The target is the acetyltransferase YpeA from Gammaproteobacteria.

Target sequence: MLNIRQAFIEDISVIKKLQFQLNEYHQANLPDDFLSPEEIEQKIDLHKIIESESSIFLVAEINGQLVGLVFGELWVRKSWTLKQRKIASIEQIVVDSCFRDQGVGLALIEAFEERAISNGGEELWLEIYSFNESALALYRKVGIAPKIQLGQKALA

Starting minibinder sequence: RETFKELLAKVVEEVVEKFAEENGIEILSAEVEQDDSRGRGKFRINIETSTDSSELKAELKEALAKAVDKFFDEKIIEFADEFSEYMYKINV

Here is the predicted structure of the unmutated complex.
Amino acid sequence: MLNIRQAFIEDISVIKKLQFQLNEYHQANLPDDFLSPEEIEQKIDLHKIIESESSIFLVAEINGQLVGLVFGELWVRKSWTLKQRKIASIEQIVVDSCFRDQGVGLALIEAFEERAISNGGEELWLEIYSFNESALALYRKVGIAPKIQLGQKALA
Amino acid sequence: RETFKELLAKVVEEVVEKFAEENGIEILSAEVEQDDSRGRGKFRINIETSTDSSELKAELKEALAKAVDKFFDEKIIEFADEFSEYMYKINV
């Protein structure tokens, strides 16, 4: 029923629709900060990302229908204050709004973690806007805890 | 003064040119892209070669990783005023 697999070039049109949902969600919550979903789409080269050796791009299917995705990248972190680590950074995770609360997000994260460990990843990183309560709840469930917080105050 | 990206690109070019000569292949492109999102110095090193040999690509990636890692270890303090963290990845 639910199947997690690597994304292929043939999936791009549906992947764009899922990404559009995520970008709409962000823009609706922070309209002064986010570019339009259309502008963001123009900046993303999905063909390049899907074919990248260091990218982990997985899609979720239910009965042959794509209902979610997770995309991330593996990096070597170098710092003058922190230990070197191989970081698996989740850049996007989205579940189609019609398929929420069916375990799709959890399955995507678990598959991403497995792929990251297989490729030598040592830590899982992601950044999440504080308004996204459902994603925060999911991340706590899988053991992802906030480590750094960005504070903001408008001046004037 | 040369930027961190410009210096990194020189290291990458030296490695790929030497590797190409030693193995009789052609480097079609060697690019260093910088992404400064969220205060991190992120560098994508993308190499395109004439060969489809997975063995040669893996060897080139390993040679690049060694040189790039050494470059970061040597230069990251000098450029610490730009970013507190640096990240790189290599695609061949």

All structures and effects described here are computed predictions, and none has been tested in an experiment.

## Candidate 1

Making K42Y and S84D in the binder was predicted to favor binding. On the binder's second strand, Y42 packed against target W75 as the lysine had, now offering an aromatic ring to the indole. Loop residue D84 only grazed target S79, while binder E85 and M87 gained packing against target R77 and I87, respectively. Neither mutation could be credited alone, and both were carried forward.

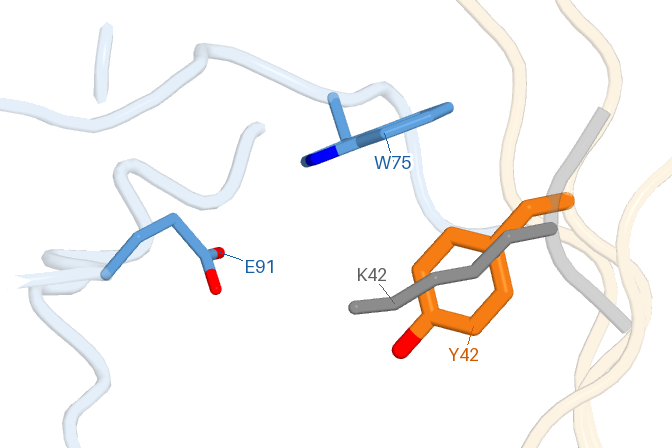
Binder mutation K42Y near target W75 and E91, with the old side chain in gray, the new one in orange and target residues in blue. Only one of the repeated predictions is pictured each time, with dashes for its possible hydrogen bonds; a bond that most other predictions lack is treated as absent in the text.

## Candidate 2

For D69A with K89F, the call was that predicted binding went down. On the binder's second helix, alanine could not keep D69's salt bridge to target K78. On the third strand, F89 packed against target E53, S54 and W75 but gave up the lysine's hydrogen bond to S54 and salt bridge to E73. The added packing probably failed to repay these polar losses, and the pair was dropped.

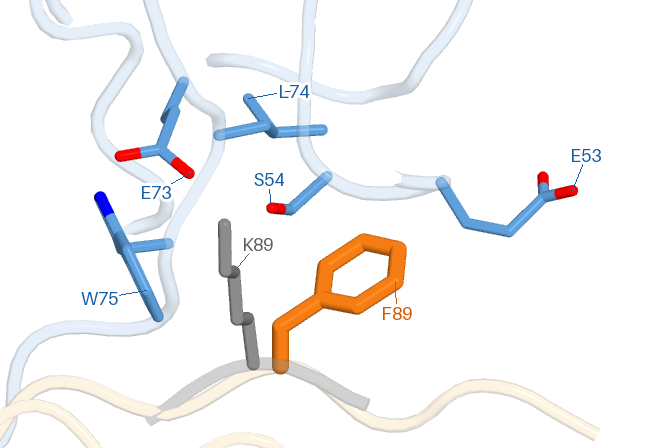
K89F beside target E53, S54, E73, L74 and W75.

## Candidate 3

It seemed that F72L and E85Q left modelled affinity about where it was. Leucine, on the second helix, packed against target K78 as phenylalanine had. Neutral Q85, on the third strand, still lay against target R77 and L82 but lost the salt bridge to R77, which was apparently dispensable. Neither mutation was kept.

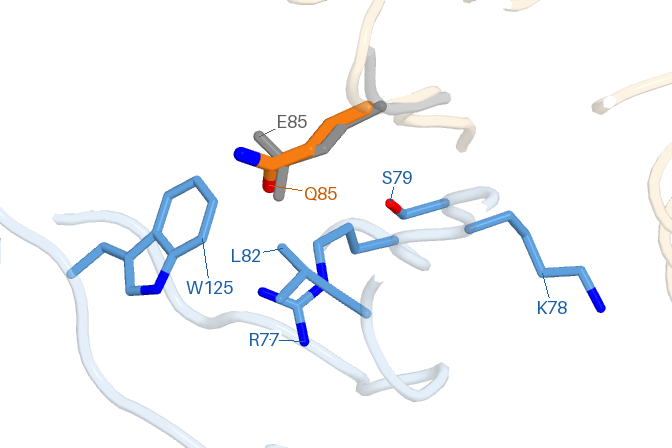
E85Q among target R77, K78, S79, L82 and W125.

## Candidate 4

Y86W and K89N, both in the binder's third strand, favored binding in the prediction. W86 preserved the tyrosine's backbone hydrogen bond and packing with target K78. The shorter N89 traded the lysine's bonds to target S54 and E73 for hydrogen bonds to E73 and the backbone of L74, and nearby binder N91 gained bonds to target S52 and the E53 backbone. A compact amide may suit this polar edge, though its effect was not isolated. This became the best design so far.

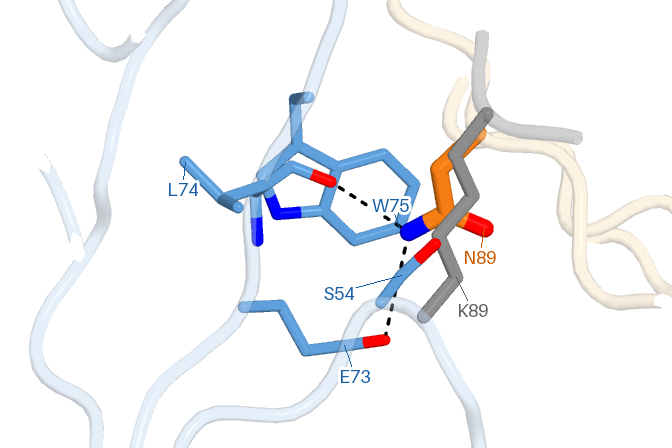
K89N beside target S54, E73, L74 and W75.

## Candidate 5

With Y42K and A80P, predicted binding came out flat. The restored lysine still packed on target W75, while proline in the loop after the second helix lost alanine's contact with target W80. This suggested that position 42 did not require a ring. The best design so far was unchanged.

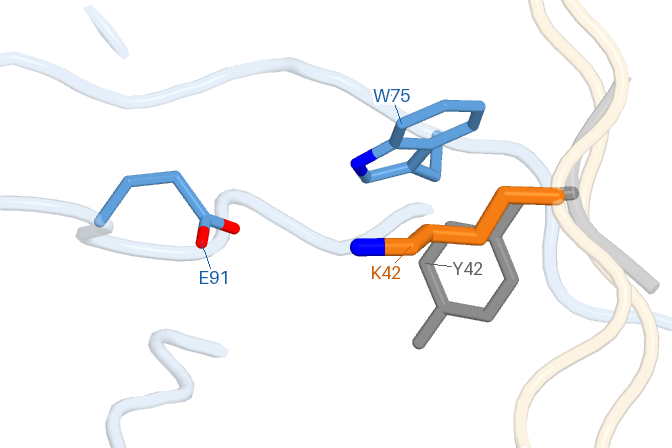
Y42K near target W75 and E91.

## Candidate 6

Y42R and D73E appeared to leave computed affinity much as before. R42 kept the packing on target W75 and added a salt bridge to target E91, while the longer acid at 73, on the second helix, still paired with target K78. The extra charge pair brought no evident benefit, and both mutations were set aside.

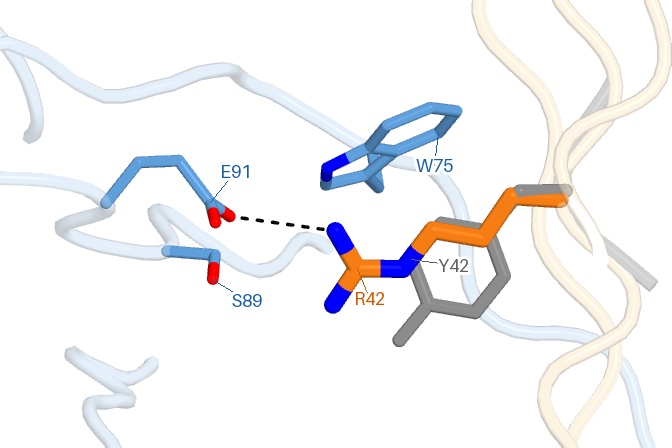
Y42R with target W75, S89 and E91.

## Candidate 7

The binder mutations E31K and Y42M had a neutral influence on predicted binding. Reversing the charge at 31, on the first strand, removed a salt bridge to target K48. Methionine became another side chain able to lie against target W75, suggesting that a sizeable nonpolar surface sufficed at 42. Neither was adopted.

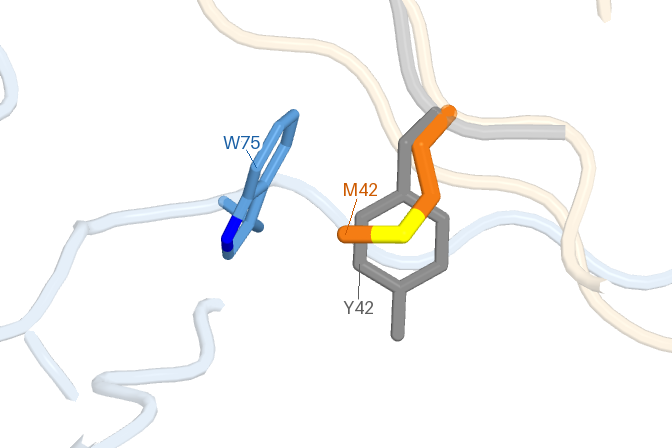
Y42M against target W75.

## Candidate 8

The call for R40M with M87R was no real change in expected binding. On the second strand, M40 lost the arginine's salt bridge to target E127. On the third, R87 retained methionine's packing on target W75 and I87 but not on R77 or W125. The contacts did not explain why these losses were tolerated, and the pair was not kept.

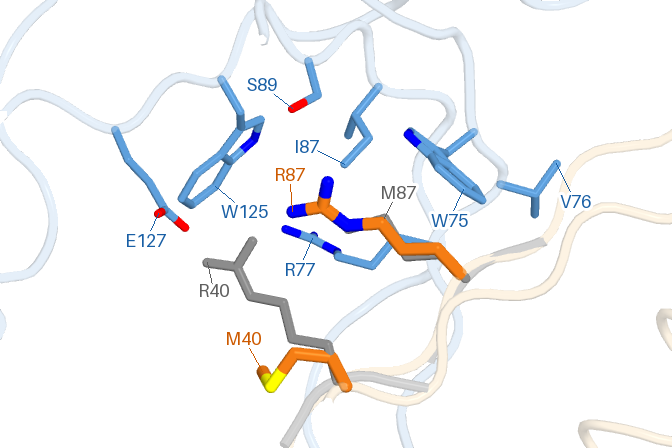
M87R and R40M near target W75, R77, I87, W125 and E127.

## Candidate 9

It seemed that N46S and F72L left predicted affinity at about the same level. N46, on the second strand, had only brushed target K48, so serine's lack of steady contact forfeited little. L72 again stood in for phenylalanine against target K78. The design from candidate 4 remained the best so far.

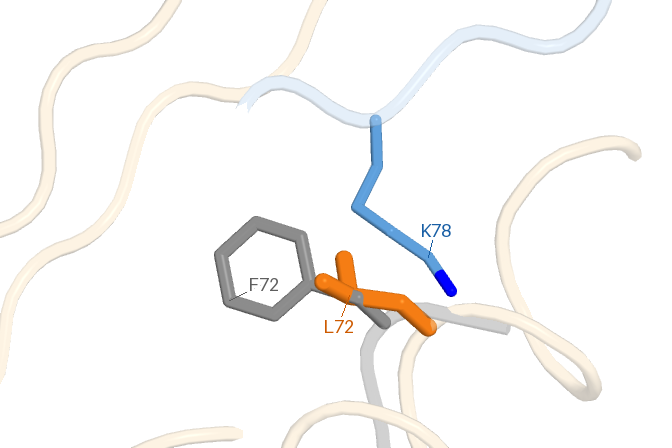
F72L against target K78.

## Candidate 10

N46Y and W86Y in the binder were computed to favor binding. The larger Y46 packed against target K48, where asparagine had hardly reached; an aromatic face can suit both a lysine's hydrocarbon stem and its charge. Y86, the starting residue, kept the backbone bond to target K78 but lacked the tryptophan's packing. The new contact at 46 was thus the likelier source of the gain. Both mutations were carried forward.

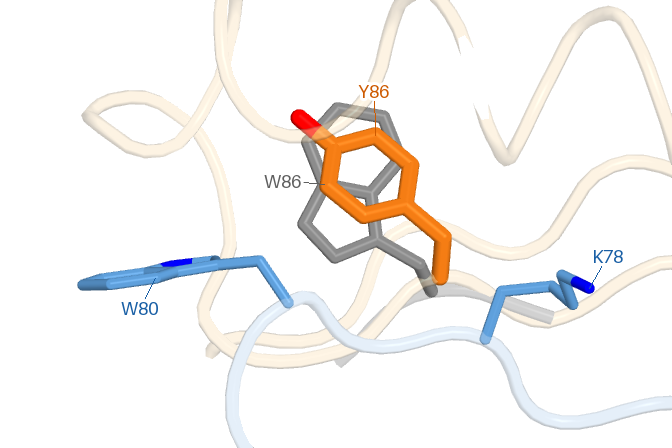
W86Y beside target K78 and W80.

## Candidate 11

For E62A and F72I, both on the second helix, modelled binding was flat. Position 62 had no lasting target contact before or after. Branched I72 packed on target K78, so hydrophobic bulk seemed to matter more there than aromaticity. Neither mutation was retained.

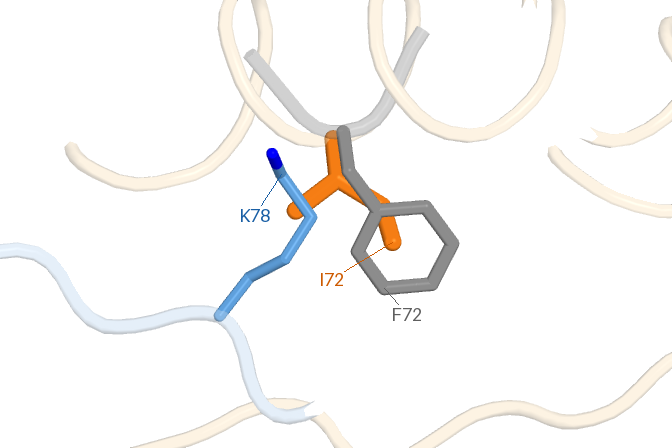
F72I against target K78.

## Candidate 12

T3S and M87F appeared to leave expected affinity essentially unmoved. Position 3, in a loop near the binder's N-terminus, stayed clear of the target. F87 covered target W75, R77 and W125 but lost methionine's contact with target I87. A rigid ring seemed to serve about as well as a flexible chain, and the best design so far stood.

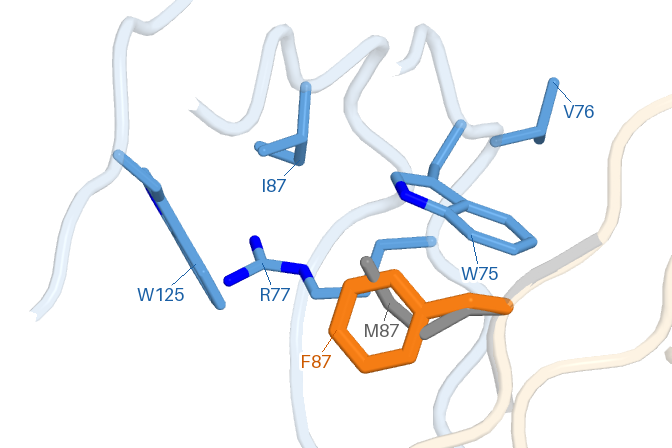
M87F among target W75, V76, R77, I87 and W125.

## Candidate 13

Introducing Y46N and N89S into the binder was predicted to disfavor binding. N46 lost the tyrosine's packing on target K48. S89 still touched target W75 but lost the packing on S54 and the hydrogen bond to the L74 backbone. Either smaller side chain may have fallen short of its partners, and both were discarded.

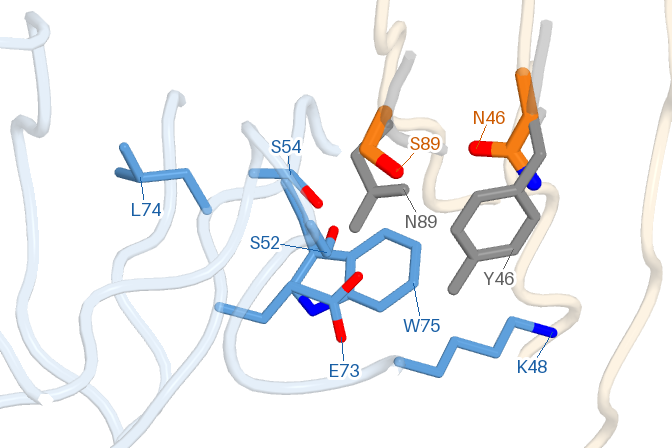
N89S and Y46N near target K48, S54, E73, L74 and W75.

## Candidate 14

With Y46V and I90N, the call on predicted binding was down. Valine, though hydrophobic, made no steady contact with target K48, again pointing to reach at 46. Position 90, on the third strand, scarcely met the target either way, though a polar residue there might have disturbed the binder's own packing. Binder N89 gained hydrogen bonds to target S54 and E73, evidently without compensating. The pair was dropped.

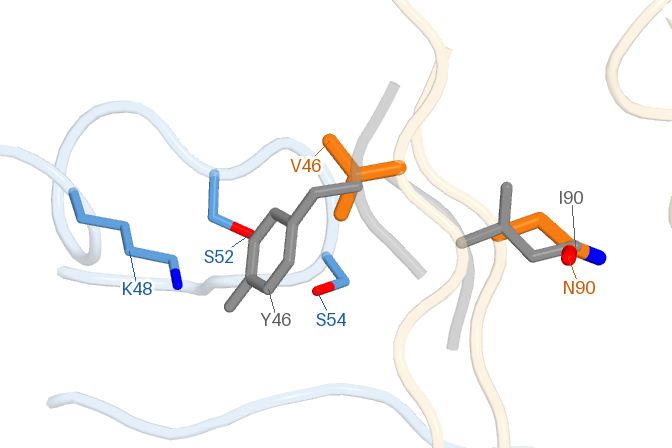
I90N and Y46V near target K48, S52 and S54.

## Candidate 15

It seemed that D69V and Y86Q left modelled affinity far lower. Valine lost the salt bridge to target K78, as alanine had in candidate 2, which also fared worse. Q86 kept the backbone bond to K78, so the contacts alone did not explain the size of the fall; losing the ring may also have loosened the binder's fold. Neither mutation was kept.

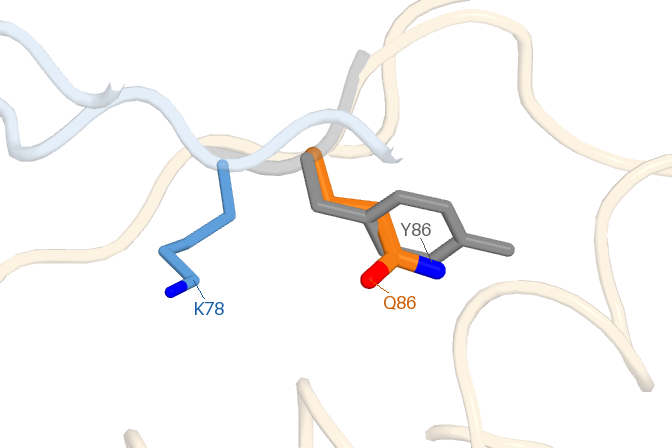
Y86Q beside target K78.

## Candidate 16

E33W and Y88F in the binder were roughly neutral for predicted binding. On the first strand, W33 barely reached target K48, with which glutamate had formed a salt bridge. On the third, F88 kept the backbone bond to target V76 and packing on K78 but stopped packing on V76. New hydrogen bonds from binder A80 and D84 to target W80 and S79 may have offset the losses. The pair was not adopted.

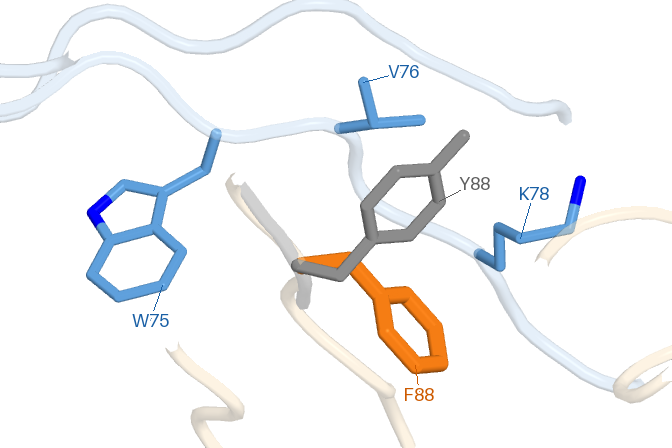
Y88F with target W75, V76 and K78.

## The best design and what the target favors

Candidate 10 was the best overall, carrying K42Y, N46Y, S84D and K89N. It was predicted to bind far better than the start, with a confidently modelled interface.

Final sequence: RETFKELLAKVVEEVVEKFAEENGIEILSAEVEQDDSRGRGYFRIYIETSTDSSELKAELKEALAKAVDKFFDEKIIEFADEFDEYMYNINV

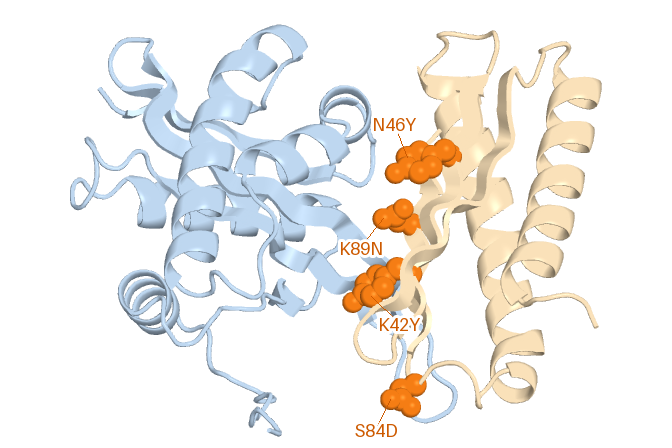
The final complex, with the target in pale blue, the binder in pale orange and side chains that differ from the start as orange spheres.

The predictions favored a binder whose third strand paired with the target's, through backbone bonds from Y86 and Y88 to target K78 and V76. Around target K78, they favored an acid at binder position 69 and an aromatic residue at 86, alongside an acid at 73 and a hydrophobic residue at 72. Target W75 accepted varied long or aromatic side chains at binder positions 42 and 87. Tyrosine at 46 suited target K48, and asparagines at 89 and 91 met the polar edge formed by target S52 to S54 and the L74 backbone.

Because mutations came in pairs, these preferences remained inferences. The predictions argued against removing the charge at 69, shrinking Y46 or putting phenylalanine or serine at 89, and cast suspicion on Y86Q and I90N. Salt bridges from binder positions 31, 33, 40 and 85 each appeared expendable, making the acid at 69 the charge most worth preserving among those tried.